# Fitting a helical minibinder to N-(5'-phosphoribosyl)anthranilate isomerase

A protein surface made largely of loops and helix ends poses an awkward chemical problem. Its polar groups are already well served by water, and a binder has to compensate for any water it displaces. The site considered here, on N-(5'-phosphoribosyl)anthranilate isomerase, was a surface of this kind. Every structure and binding outcome described below was predicted by computation, not measured.

Target sequence: MNSYKSNSSKQSCKVKICGTTSIHDACLAADAGADYSGILVDVAVSERSLSTSQAVEIASASPIPTVLLLYNRTTSDIHEAVSKIRPFAVQLLGTETPQQVEELRHLVTCQLWKSVYLPAGNPENVNTPAVREQMQAYCDAGADFLLFDSVDMSVDPPRYGGTGKTCDWNVAAELIAESPLPVFFAGGIRPDNVKSAIETIAPYGIDLCSGVEASKGVKDKQKLAHLMEQVEKSQNP

Starting minibinder, 72 residues: NLEELLAQMEEVAAAIERAEEEIARVIEENPGRLDSDEDVIAELRRLDLGLAALERTYRRAAFKAEQEARRQ

Here is the predicted structure of the unmutated complex.
């Protein structure tokens, strides 16, 4: 009996806890009131990346919907991973094209989420017309959600996601206000800044990983509780 | 009013999602082992994809309506 789901208010900011590496941590996120749990599979650069079999075990036991994070895999590989893990959604982390999203749309029933990267730092570095065009292209291809994350162009090769750096919140807010799809916001979110982030950006939801961890890949119950308290406060200013 | 409309649309979307989940569950519990079973499973997969497409269309309409409300 998992009846923790109370009569939550509609229109509330959703919360995705990413980088889940154990059933215990999926349950901690659920108990705290998070809406989604993210699992990375075969993402070579991620210290939180799991095998397919580990993801199957966690996804099947998770009390909240699982989002499967994949990076630049072939359509066939993605279809196979979805068939085995049976996630609520796949989040495409890489440079997957709208063409590939359209192909997947005809093969899988789960939601398709696409990461869209904004340069960290100076807002003048963001080509907002190009980003809007990209967002519309993924919408037309059949994506269900977009997720803003940061890219660190100061390193070679550029680092996509997991940078710990934030993009300009006002730029994100502008893009979200006119977005054809609901948008999750990621990139440097922590319990101590999430209320301000939500109030400034007005995203559909927030996504965070290390900001609620005791150590890499291990969630912290108290940080999760603090996060959710701050999210709640953003709903009742 | 718009809030009532959005609530009604959400109820319809939830019903579609439940139907899709039931078809997905039947597929999962009955892997094809015979040719006739595989034909039936293939038809159920096509229905499953169709329901998912319908739910997606409905959710996009709801999102548009909600965005219009936030701009006012």

The binder initially relied mostly on its second helix. There, Ala52 lay against target Thr109, Arg56 sat beside the like-charged target Arg105, Arg60 hydrogen-bonded to the backbone of target Cys139 and Ala143, and Phe63 covered target Pro180, Leu181 and Pro182. From the first helix, Glu28 formed a salt bridge with target Arg86.

In each round, a script made replacements in the parent sequence, meaning the best design up to that point, and the variant was compared with that parent.

## The second helix and the loops facing it

Round 1 put arginine in place of Gln67 on the second helix, and predicted affinity rose. The glutamine had only grazed target Ile176, Ala177 and Ser179, whereas the arginine hydrogen-bonded to the backbone of Ser179. Its greater length probably brought a donor within reach of the carbonyl oxygen. Meanwhile, the salt bridge with target Arg86 passed from binder Glu28 to Glu21. Arg67 was carried forward.

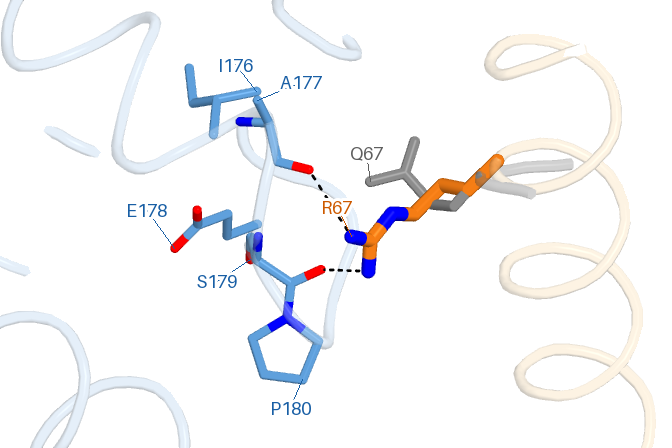
Arginine (orange) in place of Gln67 (gray), with target residues Ile176 to Pro180 in blue. Throughout, dashed lines are the polar contacts of just the one model drawn; the text follows the consensus of the predictions, so the two can differ.

Round 2 combined isoleucine in place of Glu17, aspartate in place of Glu21, lysine in place of Arg56 and glutamate in place of Arg59. The variant ranked far lower. In the parent, Glu21 had paired with target Arg86 and Arg56 had rested against target Arg105, while Glu17 and Arg59 had skimmed the surface. No reliable binding arrangement emerged, so there were no new contacts to inspect, and no single replacement could be blamed.

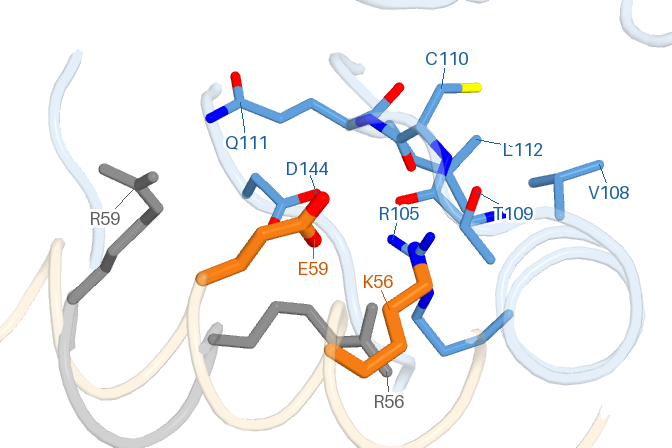
Lysine in place of Arg56 and glutamate in place of Arg59, laid onto the parent's pose near target Arg105, Gln111 and Asp144.

Round 3 introduced leucine in place of Arg45, asparagine in place of Leu49, tryptophan in place of Arg56 and valine in place of Arg67, all on the second helix. Predicted affinity fell sharply, and the binder could not be placed with confidence. Leu49 had nestled against target residues His106 to Thr109, and valine could not supply the side-chain hydrogen bond of Arg67. Either loss, or the bulk of tryptophan, may have contributed.

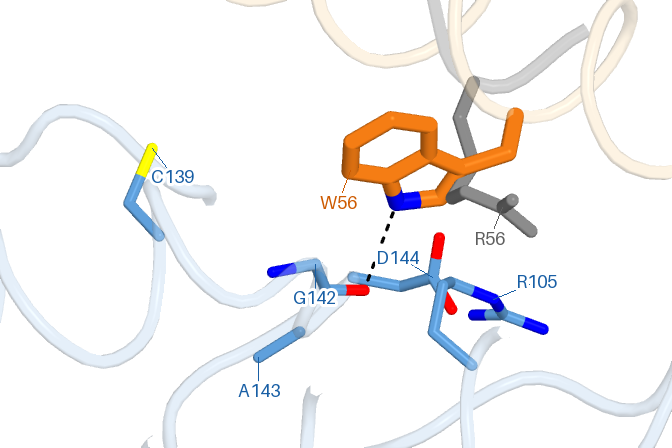
Tryptophan in place of Arg56, with target Arg105, Cys139 and Gly142 to Asp144.

## The middle of the interface

Round 4 tested leucine in place of Arg60, and the ranking was essentially unchanged. The arginine's hydrogen bonds to target Cys139 and Ala143 gave way to nonpolar contact with target Leu181. The binder shifted, and its Arg56 took up hydrogen bonds to the backbone of target Cys139 and Gly142, while its Glu21 salt bridge disappeared. Gains and losses seem to have cancelled, and the parent sequence was retained.

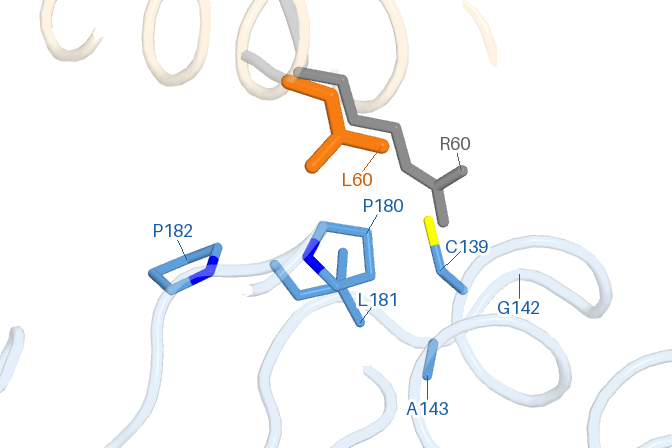
Leucine in place of Arg60, with target Cys139, Ala143 and Leu181.

Round 5 brought together lysine in place of Glu17, arginine in place of Asp48, leucine in place of Arg60 and aspartate in place of Glu66. The modelled interaction got stronger. Leu60 again met target Leu181, and Arg56 again reached the target backbone as the binder shifted, this time also escaping the nearby positive charge of target Arg105.

That relief may have helped, but the contacts did not reveal which replacement was responsible. Lys17 and Asp66 had no lasting partners, and Arg48 touched target Thr109 less than the aspartate had. All four replacements entered the parent sequence.

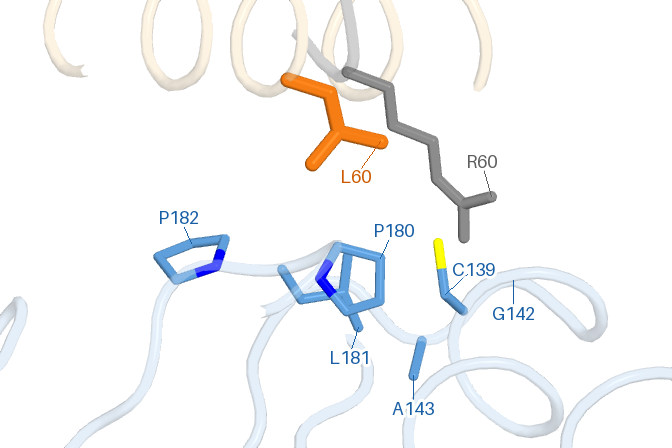
Leucine in place of Arg60, with target Cys139, Gly142, Ala143 and Pro180 to Pro182.

## Charged side chains in and around the site

Round 6 placed tyrosine, leucine, tyrosine and asparagine in place of Arg59, Lys64, Arg70 and Arg71, respectively. The predicted effect was strongly negative, and no dependable complex was found. In the parent, Arg59 had formed a salt bridge with target Asp144, and Arg71 had engaged target Glu178 and the backbone of Ala177. Lys64 and Arg70 had made only glancing contact. Stripping positive charge from the second helix plausibly left those target acids without partners.

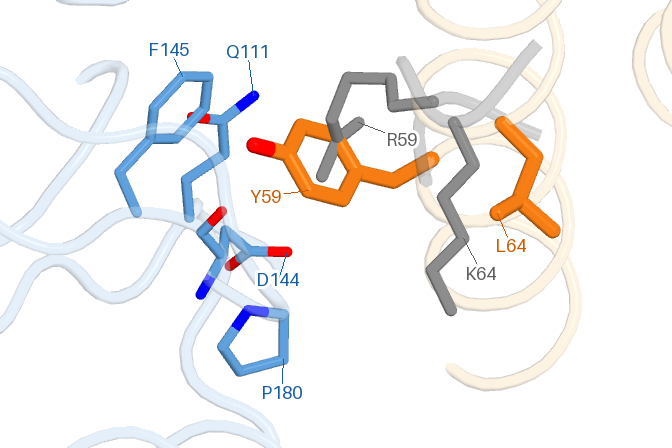
Tyrosine in place of Arg59 and leucine in place of Lys64, laid onto the parent's pose near target Gln111, Asp144 and Pro180.

In round 7, glutamine in place of Arg45 left predicted affinity about level. The arginine had brushed target His79, His106 and Leu107, and the glutamine brushed only Leu107. Little seemed to depend on this peripheral position, and the replacement was not kept.

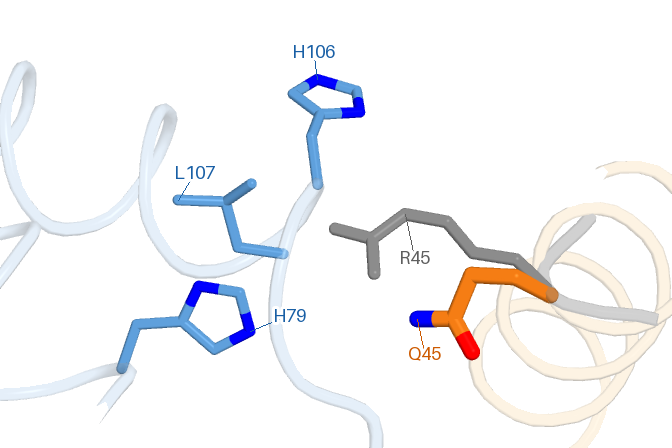
Glutamine in place of Arg45, with target His79, His106 and Leu107.

Round 8 tried glutamine in place of Glu3, with a neutral predicted effect. Neither side chain, near the beginning of the first helix, held any consistent contact with the target. The parent sequence kept its glutamate.

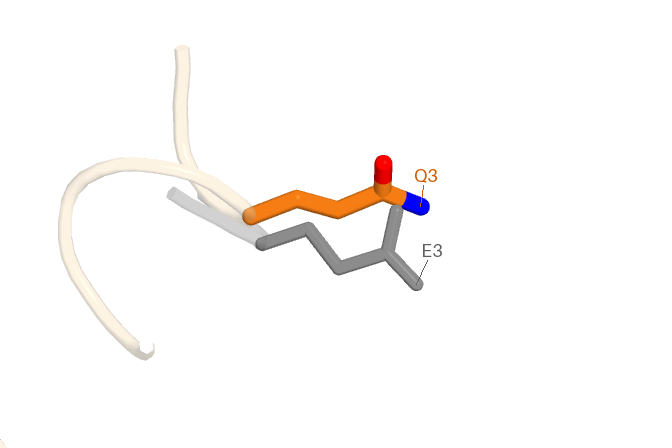
Glutamine in place of Glu3, with no target residue near enough to be drawn.

With tyrosine in place of Arg59 as the sole replacement in round 9, the modelled interaction got much weaker. The arginine had leaned on target Gln111 while pairing with target Asp144, whereas the variant had no trustworthy placement. Tyrosine can pack and hydrogen-bond but carries no positive charge, which suggests that the salt bridge mattered. This replacement alone could have accounted for the fall in round 6.

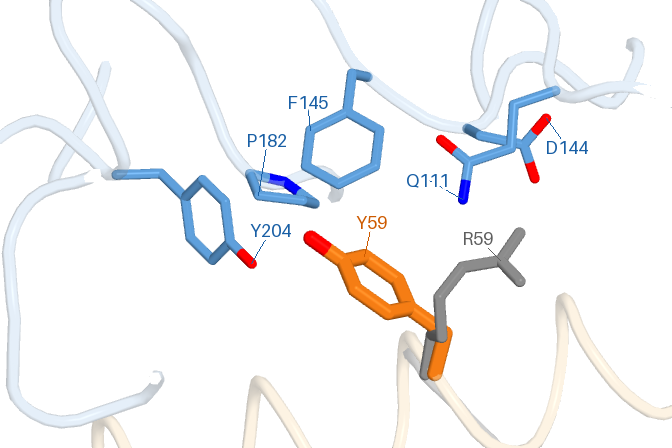
Tyrosine in place of Arg59, laid onto the parent's pose near target Gln111, Asp144 and Phe145.

## The loop around target Pro180

Round 10 put histidine in place of Lys64, and predicted affinity rose greatly. The lysine had scarcely reached target Pro180, but the histidine settled against it and hydrogen-bonded to its backbone. A compact imidazole offers both a flat face and a hydrogen-bond donor, and it probably gave up less flexibility on binding than lysine would. His64 joined the parent sequence.

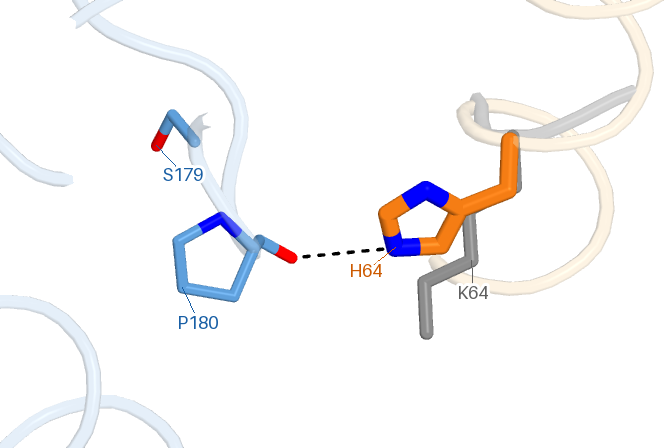
Histidine in place of Lys64, with target Ser179 and Pro180.

Aspartate in place of Phe63, in round 11, ranked far lower. The phenyl ring had covered target Leu181 and Pro182, and without it the prediction settled on no convincing arrangement. A short, strongly hydrated carboxylate was presumably a poor match for this nonpolar patch.

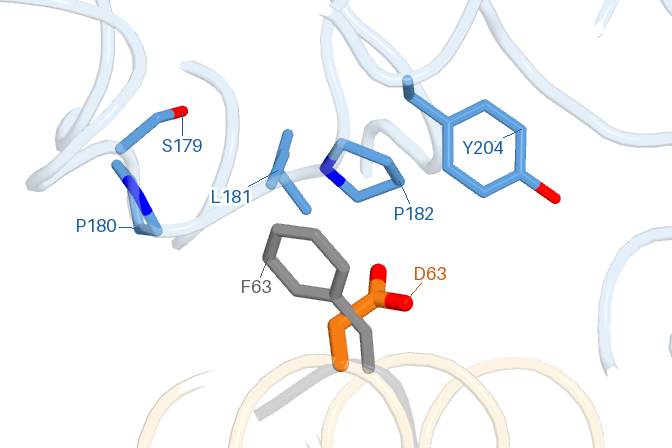
Aspartate in place of Phe63, laid onto the parent's pose near target Pro180, Leu181 and Pro182.

Round 12 tested tyrosine in place of Arg67, and the predicted effect was large and negative. By then the arginine was hydrogen-bonding to the backbone of target Ile176, Ala177 and Ser179, where a helix ends. The variant docked differently, with its tyrosine against target Pro65, Pro87 and Phe88. A lone hydroxyl probably could not serve that cluster of carbonyls as the charged, branched tip of arginine had.

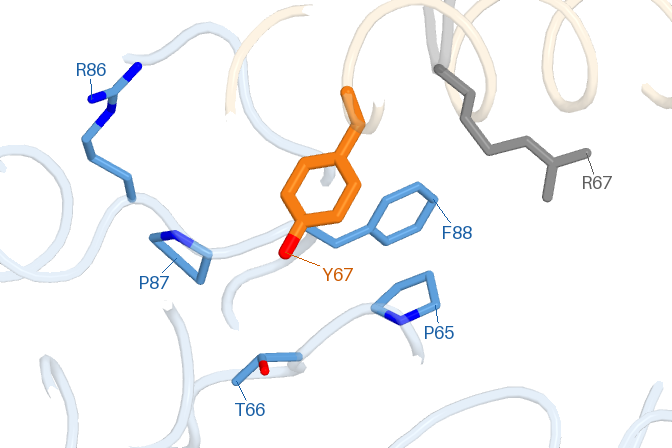
Tyrosine in place of Arg67, with the parent laid onto the new pose near target Pro65, Pro87 and Phe88.

## The turn around target Asp144

Round 13 combined alanine in place of Lys17, glutamate in place of Asp35, glutamine in place of Arg45 and lysine in place of Arg56. The modelled interaction got weaker. Arg56 had bonded to the backbone of target Cys139, Gly142 and Ala143 and formed a salt bridge with Asp144. Lysine kept the Gly142 and Ala143 bonds, lost the others and sat near the positive target Arg105.

Binder positions 17 and 35 still had no regular partners. Gln45 gained a hydrogen bond to the backbone of target Leu107, and target Tyr4 exchanged contact with binder Ala62 for contacts with Ile16 and Glu55.

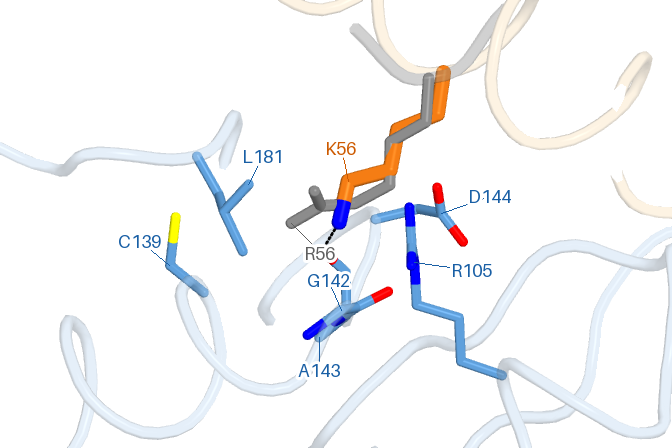
Lysine in place of Arg56, with target Arg105, Cys139 and Gly142 to Asp144.

Round 14 isolated lysine in place of Arg56, and predicted affinity fell steeply. Lysine still touched target Gly142 and bonded to the backbone of Ala143, but the arginine's other hydrogen bonds and its salt bridge were gone. The binder shifted, parting Leu60 from target Leu181 and breaking the bond between Arg71 and target Ala177. Positive charge alone was apparently insufficient, perhaps because arginine spreads its donors more widely. The accompanying replacements in round 13 seem to have softened this loss.

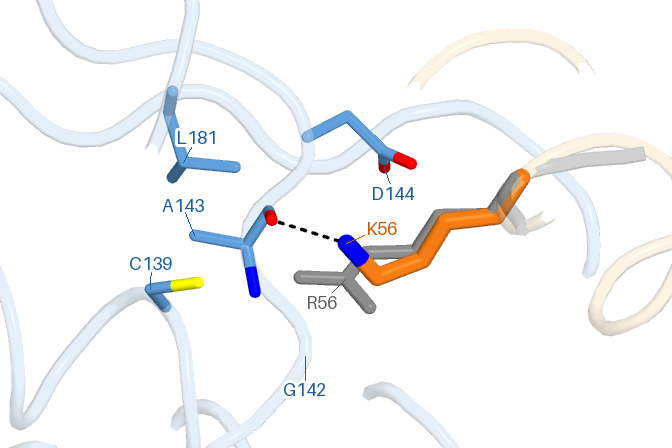
Lysine in place of Arg56, with target Cys139, Gly142 to Asp144 and Leu181.

Round 15 introduced tyrosine in place of both Ala52 and Arg59, and valine in place of both Phe63 and His64. The design ranked far lower, with no credible docking. It had given up the arginine facing target Asp144 and the rings lying on target Pro180 to Pro182, and Tyr52 may have crowded target Thr109. Only Tyr59 had been tested separately, so the share of the others remained unknown.

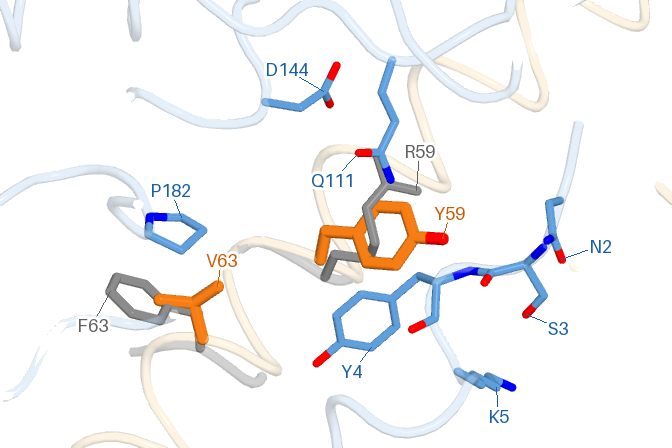
Tyrosine in place of Arg59 and valine in place of Phe63, laid onto the parent's pose near target Tyr4, Gln111, Asp144 and Pro182.

## The interface as a whole

The best design came from round 10 and ranked far higher than the start. It carried Lys17, Arg48, Leu60, His64, Asp66 and Arg67 as its replacements.

Final sequence: NLEELLAQMEEVAAAIKRAEEEIARVIEENPGRLDSDEDVIAELRRLRLGLAALERTYRLAAFHADREARRQ

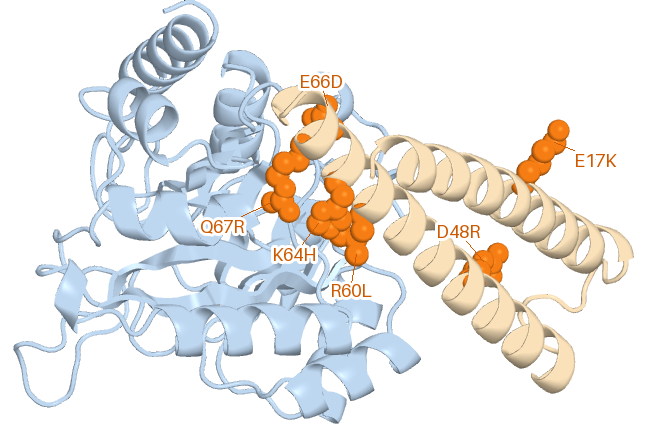
The final complex, with the target pale blue, the binder pale orange and the side chains that differ from the start as orange spheres.

The predictions favored a helix that offered hydrogen-bond donors to the target's backbone and positive charge to its acids. That meant arginine at binder position 56 for the target turn from Cys139 to Asp144, arginine at 59 for target Asp144, histidine at 64 for target Pro180, and arginine at 67 for the target helix end near Ala177. They also favored a nonpolar side chain such as phenylalanine at 63, over target Leu181 and Pro182.

Binder Leu49 and Ala52 near target Thr109, Tyr58 and Ala62 on target Tyr4, Arg70 at target Gln11 and Arg71 at target Glu178 completed the modelled interface, though none was tested alone. Binder positions 3, 45 and 60 tolerated the single replacements tried. The changes to avoid, on these predictions, were lysine at 56, tyrosine at 59 or 67, and aspartate at 63.